The starting design was an antibody Fv modelled against Fur, the ferric uptake regulation protein from Eubacteriales. It sat mainly on one helix of the target, held by loops from its heavy chain (HC) and light chain (LC).

Fur sequence: MARKNFSEKREAIYSLIRNTKTHPSAEWVYQQLKDKYPNISLGTVYRNMAMFVEQGLIVSIGTVNGRERFDADTSLHAHFICDECEAVIDLDYLPYDRELDDSVALNTGHSVKNHSVFFHGKCRRCVEKSFI

Starting design: VH: QVQLVQSGAEVKKPGSSVKVSCKASGGNFSDYDYSWVRQAPGQGLEWMGGIYLDEGLTNYAQKFQGRVTITADESTSTAYMELSSLRSEDTAVYYCARGEYIGIYSQYFDVWGQGTMVTVSS VL: QSVLTQPPSVSGAPGQRVTISCTGGNSNIGAGTLLHWYQQLPGAAPKLLIYGGNKRPSGVPDRFSGSQSGTSASLAITGLQADDEADYYCQSWNYLSLLIFFGGGTQLTVL

Co-folded model of the target and the binder:
């Protein structure tokens, strides 16, 4: 009985993260699920998200304004972080640049696994609001 | 404000069982997880187990596996710990504590009950 | 044999600074593991003192501070007062096994 309900909530947590393009925090996931699952606890959401990170189903992309943000797209891709509205936006048009890894390895002798790319600035929506 | 109020002191004979209650007030009982921690006279804190309330899961320290049962009643906002096959070394103060989270990797206890003295003597 | 190791006792004079260490073994999981501290006054229940390695809940004076590097944490008490005389416990949680660990406790004596 409890195991059945737990599996349903676990699947809902993962589905929400996978279907949300905003790179949510654990708190946001909790707030969104309270409507459908009024008795869902912070512990349920947090423990399942920790399990998803451990299993490689989601990845931490770092902290924005004190809150850890997560992405169910675990592929190597770039993000844009808006300093004004705190949005985390995929930069899908920007391919992963393996030549950067190769250049670092060649020039330093390090064995490079990968790199992460983050851009900071004012997102398009915030730029547009500035012209009103 | 959140409070955890435990049942009163108990004196028990070896081989019997004890069930201690922990009533939560001032908060949303079902939003949190609860643990039981005991302390023998002059000794440190010893975690016995906990209940992950929403999931309906319990987890027990290996030392108590098979003797401890932790339950909760959401309608009365009360957690329970039952310890069976009591021995003299089970004489201790038993605390309930509410689990809180900081990020997805860490749990701490933000609220503690006042403790329940259980004395096991022949 | 605690997963978390604390000195059994420390002492200091009023006004001085003392530190209490808490060291986790290599069996602790992940860089995200944080250590928490509780104060237990004589005859009282434990009370949250420091959480998340270095954060103070409301009502805890700033002369109590925590720091953490990896699985090792330190509680510092400055301006030591007679009513700081208590037992101090560190605590961790393993998010994979769901087990809670307490250190053995440190008795602070104010001389």
């Amino acid at each position: 009985m409890a195991r059945k309900n737990f599996s349903e909530k676990r699947e809902a947590i993962y589905s929400l993260i996978r279907n949300t393009k905003t790179h949510p925090s654990a708190e946001w996931v909790y707030q969104q699920l309270k409507d459908k699952y009024p008795n869902i606890s912070l512990g349920t959401v947090y423990r399942n998200m920790a399990m998803f990170v451990e299993q490689g189903l989601i990845v931490s992309i770092g902290t924005v304004n004190g809150r850890e943000r997560f992405d169910a797209d675990t592929s190597l891709h770039a993000h844009f972080i808006c300093d004004e509205c705190e949005a985390v936006i995929d930069l899908d048009y920007l391919p992963y640049d393996r030549e950067l890894d190769d250049s670092v390895a060649l020039n330093t002798g390090h064995s490079v696994k990968n790199h992460s790319v983050f851009f900071h600035g004012k997102c398009r929506r915030c730029v547009e609001k500035s012209f009103i | 404000q959140v409070q955890l109020v435990q049942s009163g002191a108990e004196v028990k004979k070896p081989g019997s069982s004890v069930k201690v209650s922990c009533k939560a007030s001032g908060g949303n009982f079902s939003d949190y997880d609860y643990s039981w921690v005991r302390q023998a006279p002059g000794q440190g804190l010893e975690w016995m187990g906990g209940i992950y309330l929403d999931e309906g899961l319990t987890n027990y320290a290996q030392k108590f596996q098979g003797r401890v049962t932790i339950t909760a009643d959401e309608s009365t906002s009360t957690a329970y710990m039952e310890l069976s096959s009591l021995r003299s070394e089970d004489t201790a103060v038993y605390y309930c504590a509410r689990g809180e989270y900081i990020g997805i990797y860490s749990q701490y206890f933000d609220v503690w009950g006042q403790g329940t003295m259980v004395t096991v003597s022949s | 044999q605690s997963v978390l190791t604390q000195p059994p006792s420390v002492s200091g004079a009023p006004g001085q600074r003392v530190t209490i260490s808490c060291t986790g073994g290599n069996s602790n999981i992940g860089a995200g593991t944080l250590l928490h501290w509780y104060q237990q006054l004589p005859g009282a229940a434990p009370k949250l003192l420091i959480y998340g390695g270095n954060k103070r809940p409301s009502g805890v004076p700033d002369r109590f501070s925590g720091s953490q590097s990896g699985t090792s944490a330190s509680l510092a008490i400055t301006g030591l007062q007679a009513d700081d005389e208590a037992d101090y416990y560190c605590q961790s949680w393993n998010y994979l096994s769901l087990l809670i660990f307490f250190g053995g406790g440190t008795q602070l004596t104010v001389l």

With each chain numbered sequentially, the interface centred on Fur Arg47. This arginine formed salt bridges with HC Asp33 and Glu55, hydrogen-bonded to HC Tyr101, and lay against HC Tyr52 and LC Trp93. To one side, HC Asp54 paired with Fur Lys9; to the other, HC Ile104 covered a hydrophobic patch. All structures and binding outcomes described here were computed, and none was measured.

Introducing phenylalanine in place of HC Tyr101 was predicted to lower binding. The tyrosine had rested against Fur Gly43 and Tyr46 while hydrogen-bonding to Arg47. The mutant could not be placed reliably, so the missing hydroxyl was only a plausible cause.

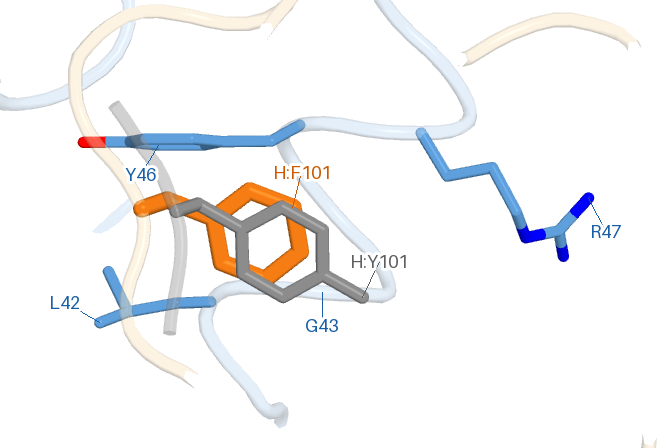
Phenylalanine (orange) in place of HC Tyr101 (gray), with Fur Leu42, Gly43, Tyr46 and Arg47 in blue. These views use one predicted model apiece and draw its polar contacts as dashes; only those that persist from model to model count as bonds in the text.

With serine in place of HC Gly103 and valine in place of LC Ile100, modelled binding appeared unaffected. Serine, like glycine, only grazed Fur Tyr46, and neither LC residue made a lasting contact. HC Asp54 gained some packing against Fur Lys9 and Thr44, but the pair was not kept.

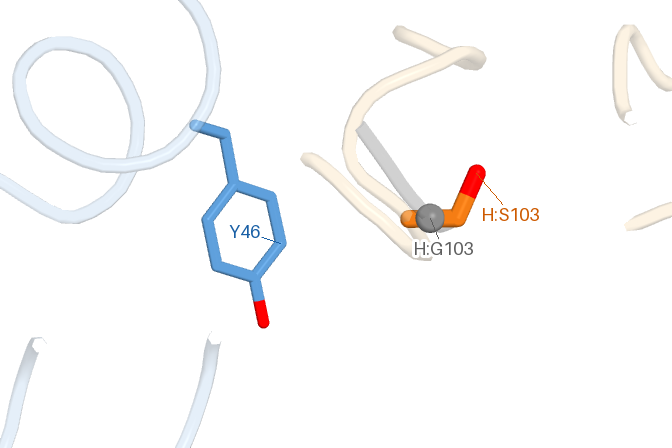
Serine in place of HC Gly103, beside Fur Tyr46.

Predicted binding went down sharply with aspartate in place of HC Gly103. The glycine had scarcely met Fur Tyr46, and the mutant gave no dependable structure, leaving the loss unexplained by contacts.

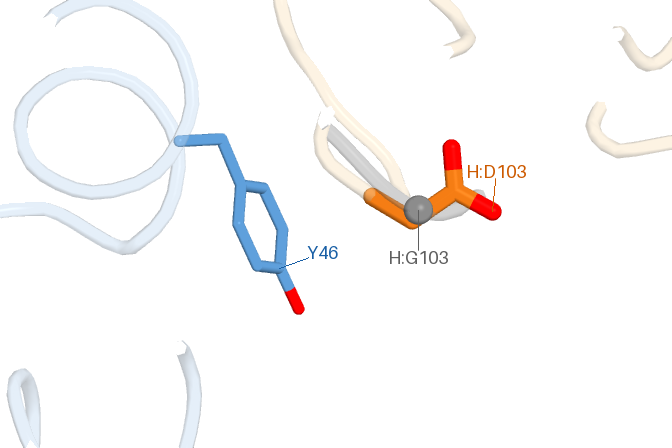
Aspartate in place of HC Gly103, beside Fur Tyr46.

Introducing lysine in place of HC Glu55 was expected to lower binding greatly. The glutamate had touched Fur Phe6 and Thr44 and paired with Arg47. The mutant's position was uncertain, but reversing the charge probably turned attraction to the arginine into repulsion.

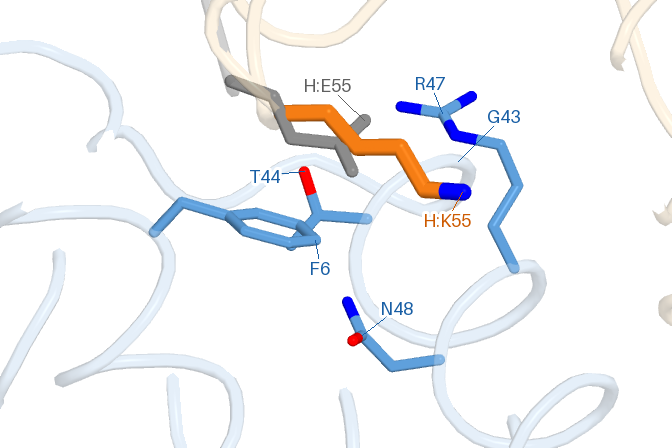
Lysine in place of HC Glu55, overlaid on the earlier pose near Fur Phe6, Thr44 and Arg47.

In the presence of phenylalanine in place of HC Tyr52, computed binding appeared enhanced. Both rings leaned on Fur Arg47, so the contacts did not reveal why. Perhaps the hydroxyl had paid a price for shedding water without gaining a partner. This mutant became the working design.

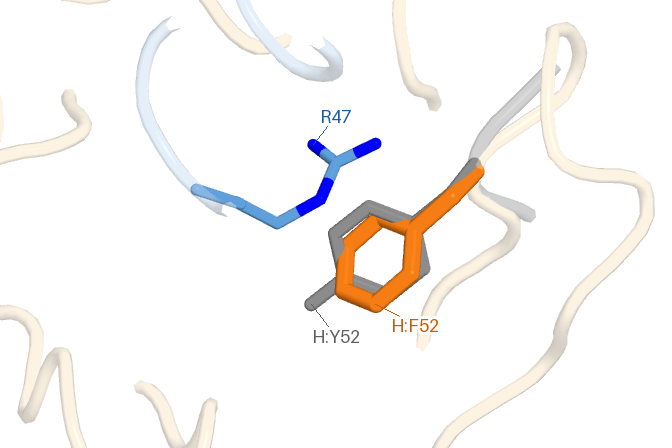
Phenylalanine in place of HC Tyr52, with Fur Arg47.

With aspartate in place of HC Gly103 on this new background, predicted binding fell steeply. Glycine's marginal contact with Fur Tyr46 again gave way to an unresolved complex, so HC Phe52 had not made the aspartate tolerable.

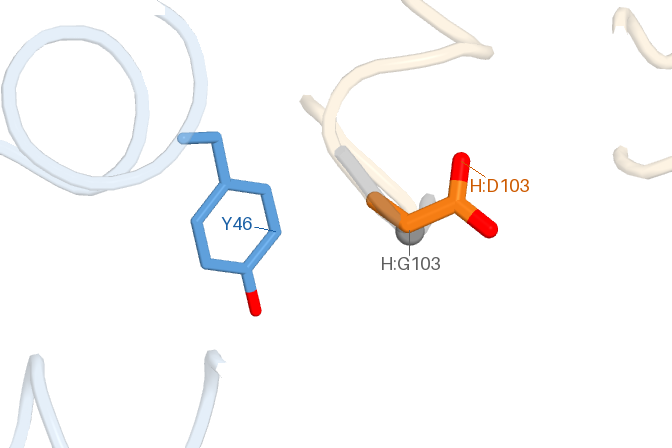
Aspartate in place of HC Gly103, overlaid on the earlier pose beside Fur Tyr46.

Introducing phenylalanine in place of HC Tyr101 together with valine in place of LC Leu96 was predicted to weaken binding. Valine preserved leucine's contact with Fur Glu54. Phenylalanine stayed against Fur Gly43 and Tyr46 but lacked the hydrogen bond to Arg47. That loss was the likelier cause, since the same HC mutation had already done harm alone.

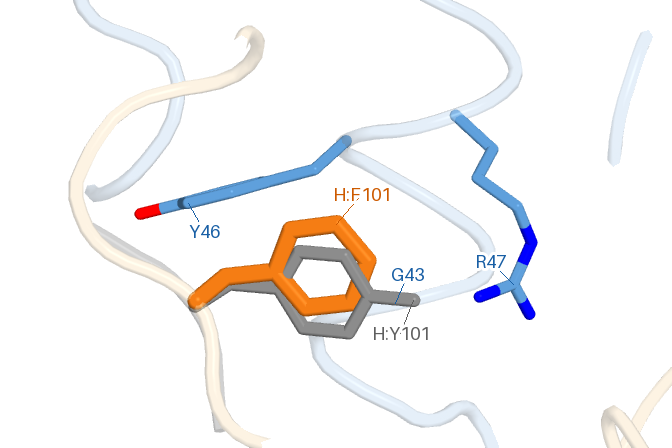
Phenylalanine in place of HC Tyr101, with Fur Gly43, Tyr46 and Arg47.

With aspartate in place of HC Gly103 and tyrosine in place of LC Trp93, modelled binding appeared stronger. The aspartate merely brushed Fur Tyr46, as glycine had, while the tyrosine gave up most of tryptophan's contact with Fur Arg47. Neither observation explained the gain. Because the aspartate had fared so poorly by itself, the smaller LC ring may have helped the loops accommodate it, although the tyrosine was never tested alone. Both mutations entered the working design.

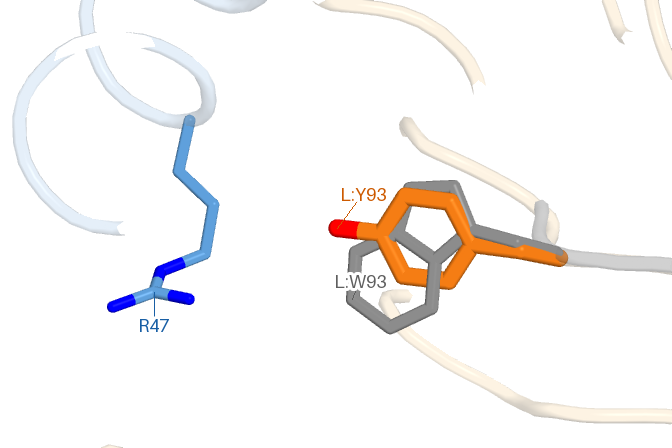
Tyrosine in place of LC Trp93, with Fur Arg47.

Computed binding dropped far below that of the working design with histidine in place of HC Tyr101. Histidine retained the contacts with Fur Gly43 and Tyr46 and a hydrogen bond to Arg47, and HC Glu55 even gained packing against that arginine. The contacts thus offered no explanation, though a smaller, more polar ring might have made the same interactions less well.

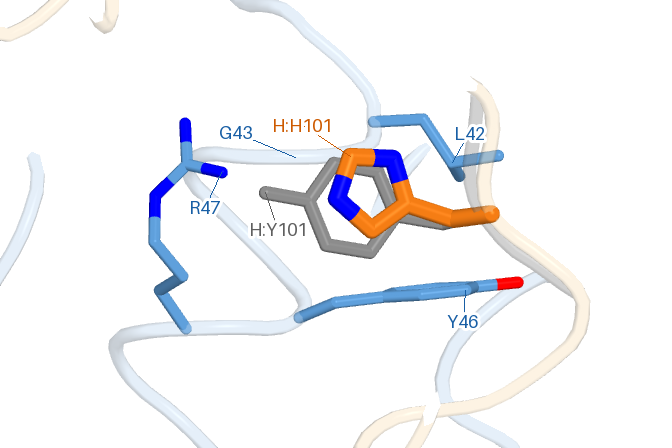
Histidine in place of HC Tyr101, with Fur Leu42, Gly43, Tyr46 and Arg47.

Introducing aspartate in place of HC Glu55 was predicted to reduce binding severely. No trustworthy arrangement emerged. The charge was conserved, but a side chain shorter by one methylene probably could not reproduce glutamate's salt bridge to Fur Arg47 and its fit against Phe6 and Thr44.

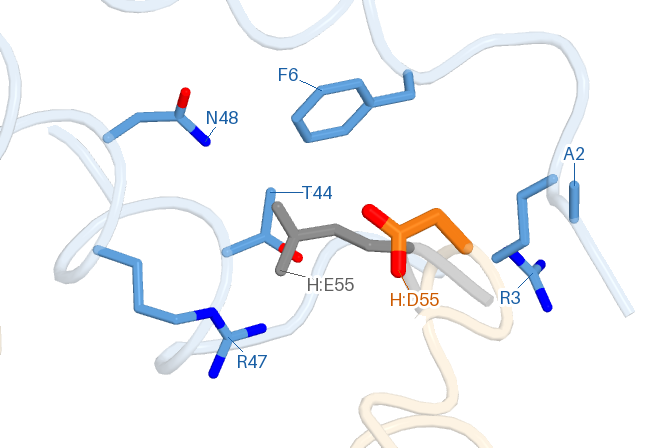
Aspartate in place of HC Glu55, overlaid on the earlier pose near Fur Phe6, Thr44, Arg47 and Asn48.

In the presence of alanine in place of HC Asp33, modelled binding appeared greatly diminished. Alanine removed the carboxylate that had paired with Fur Arg47, and the mutant's placement was doubtful. Apparently the salt bridge from HC Glu55 was not enough by itself.

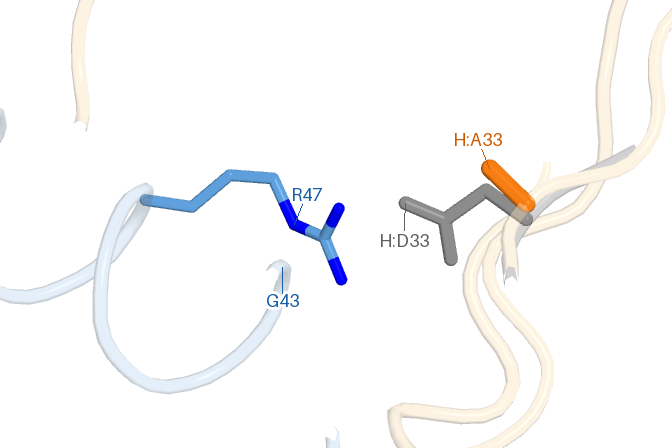
Alanine in place of HC Asp33, overlaid on the earlier pose near Fur Gly43 and Arg47.

Predicted binding went down steeply with alanine in place of HC Ile104. Isoleucine had nestled among Fur Tyr46, Met49, Ala50 and Phe70. The mutant yielded no reliable complex, but a lone methyl group would presumably have left much of this nonpolar surface uncovered.

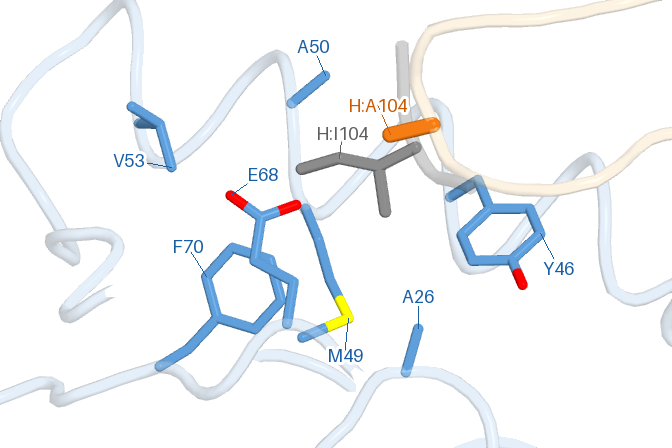
Alanine in place of HC Ile104, with surrounding Fur residues including Tyr46, Met49, Ala50 and Phe70.

Introducing leucine in place of HC Gly56 was expected to leave binding about as it was. Neither residue engaged Fur consistently, so the added bulk seemed to find no partner. The mutation was not carried forward.

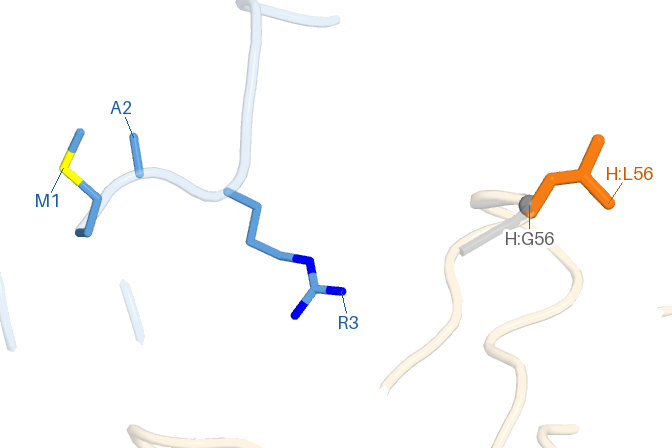
Leucine in place of HC Gly56, with Fur Met1, Ala2 and Arg3.

With valine in place of HC Ile104, computed binding appeared much weaker. Valine kept the branching and hydrophobicity, yet the mutant could not be positioned with any certainty. Taken with the alanine result, this suggested that the patch formed by Fur Tyr46, Met49, Ala50 and Phe70 needed isoleucine's full reach.

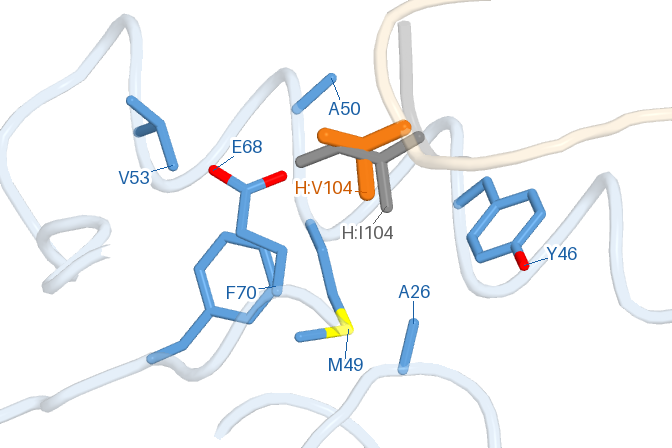
Valine in place of HC Ile104, with surrounding Fur residues including Tyr46, Met49, Ala50 and Phe70.

Predicted binding went up with valine in place of LC Leu96. Both side chains lay against Fur Glu54, but contacts changed elsewhere. HC Tyr101 now pressed against Fur Arg47 and LC Tyr95 against Fur Ala50, while HC Asp31 lost a salt bridge to Fur Lys34. The smaller residue may have let the antibody settle differently on the helix, a benefit perhaps masked earlier by the accompanying HC Phe101. The valine joined the working design.

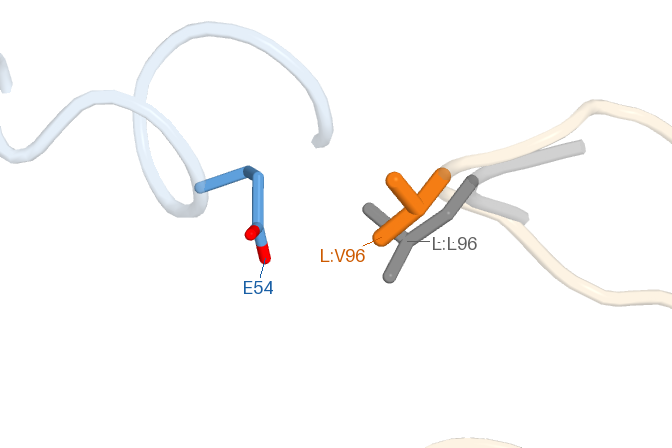
Valine in place of LC Leu96, with Fur Glu54.

Introducing glycine in place of HC Asp31 was predicted to leave binding essentially intact. By then the aspartate only skimmed Fur Asn39 and Ser41, and glycine made similarly faint contact with Ser41 and Leu42. There was apparently little to lose, and the working design stood unchanged.

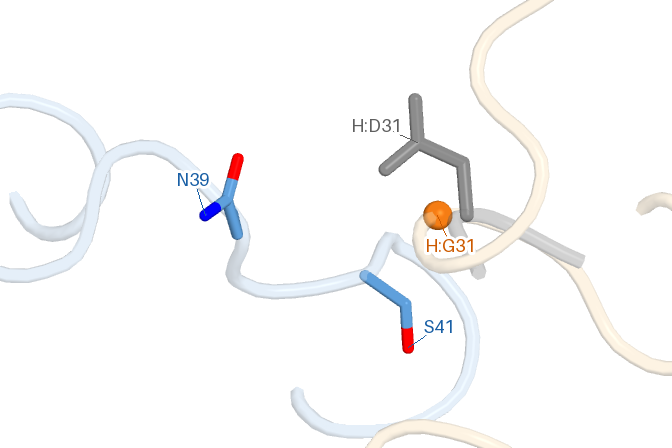
Glycine in place of HC Asp31, with Fur Asn39 and Ser41.

The best design overall therefore carried HC Phe52 and Asp103 together with LC Tyr93 and Val96. Its predicted binding was far better than that of the starting design, and its interface was modelled with confidence.

Final design: VH: QVQLVQSGAEVKKPGSSVKVSCKASGGNFSDYDYSWVRQAPGQGLEWMGGIFLDEGLTNYAQKFQGRVTITADESTSTAYMELSSLRSEDTAVYYCARGEYIDIYSQYFDVWGQGTMVTVSS VL: QSVLTQPPSVSGAPGQRVTISCTGGNSNIGAGTLLHWYQQLPGAAPKLLIYGGNKRPSGVPDRFSGSQSGTSASLAITGLQADDEADYYCQSYNYVSLLIFFGGGTQLTVL

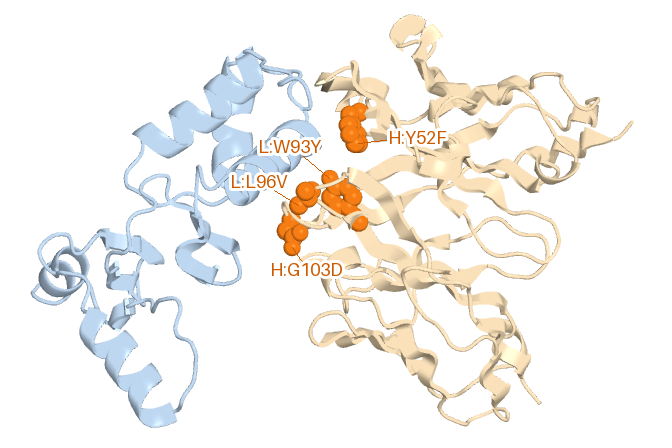
The final complex, with Fur in pale blue, the antibody in pale orange, and side chains that differ from the start as orange spheres.

The predictions favored a binder that surrounded Fur Arg47 with acids and aromatic rings: aspartate at HC 33, the longer glutamate at HC 55, phenylalanine at HC 52, and tyrosine, with both its ring and its hydroxyl, at HC 101. They also favored isoleucine at HC 104 on the hydrophobic patch. At the edges, HC Asp54 bonded to Fur Lys9, Ser41 and Thr44, and HC Tyr105 to Fur Glu68, though neither position was varied. On the LC, valine was preferred at 96 and tyrosine at 93, the latter tested only alongside HC Asp103.

The changes to avoid, by the same predictions, were removing, shortening or reversing the acids around Fur Arg47, exchanging HC Tyr101 for phenylalanine or histidine, trimming HC Ile104, and placing aspartate at HC 103 while LC Trp93 remained. At the centre of this site, a matching charge or similar hydrophobicity was not enough, and a single carbon of side-chain length appeared to matter.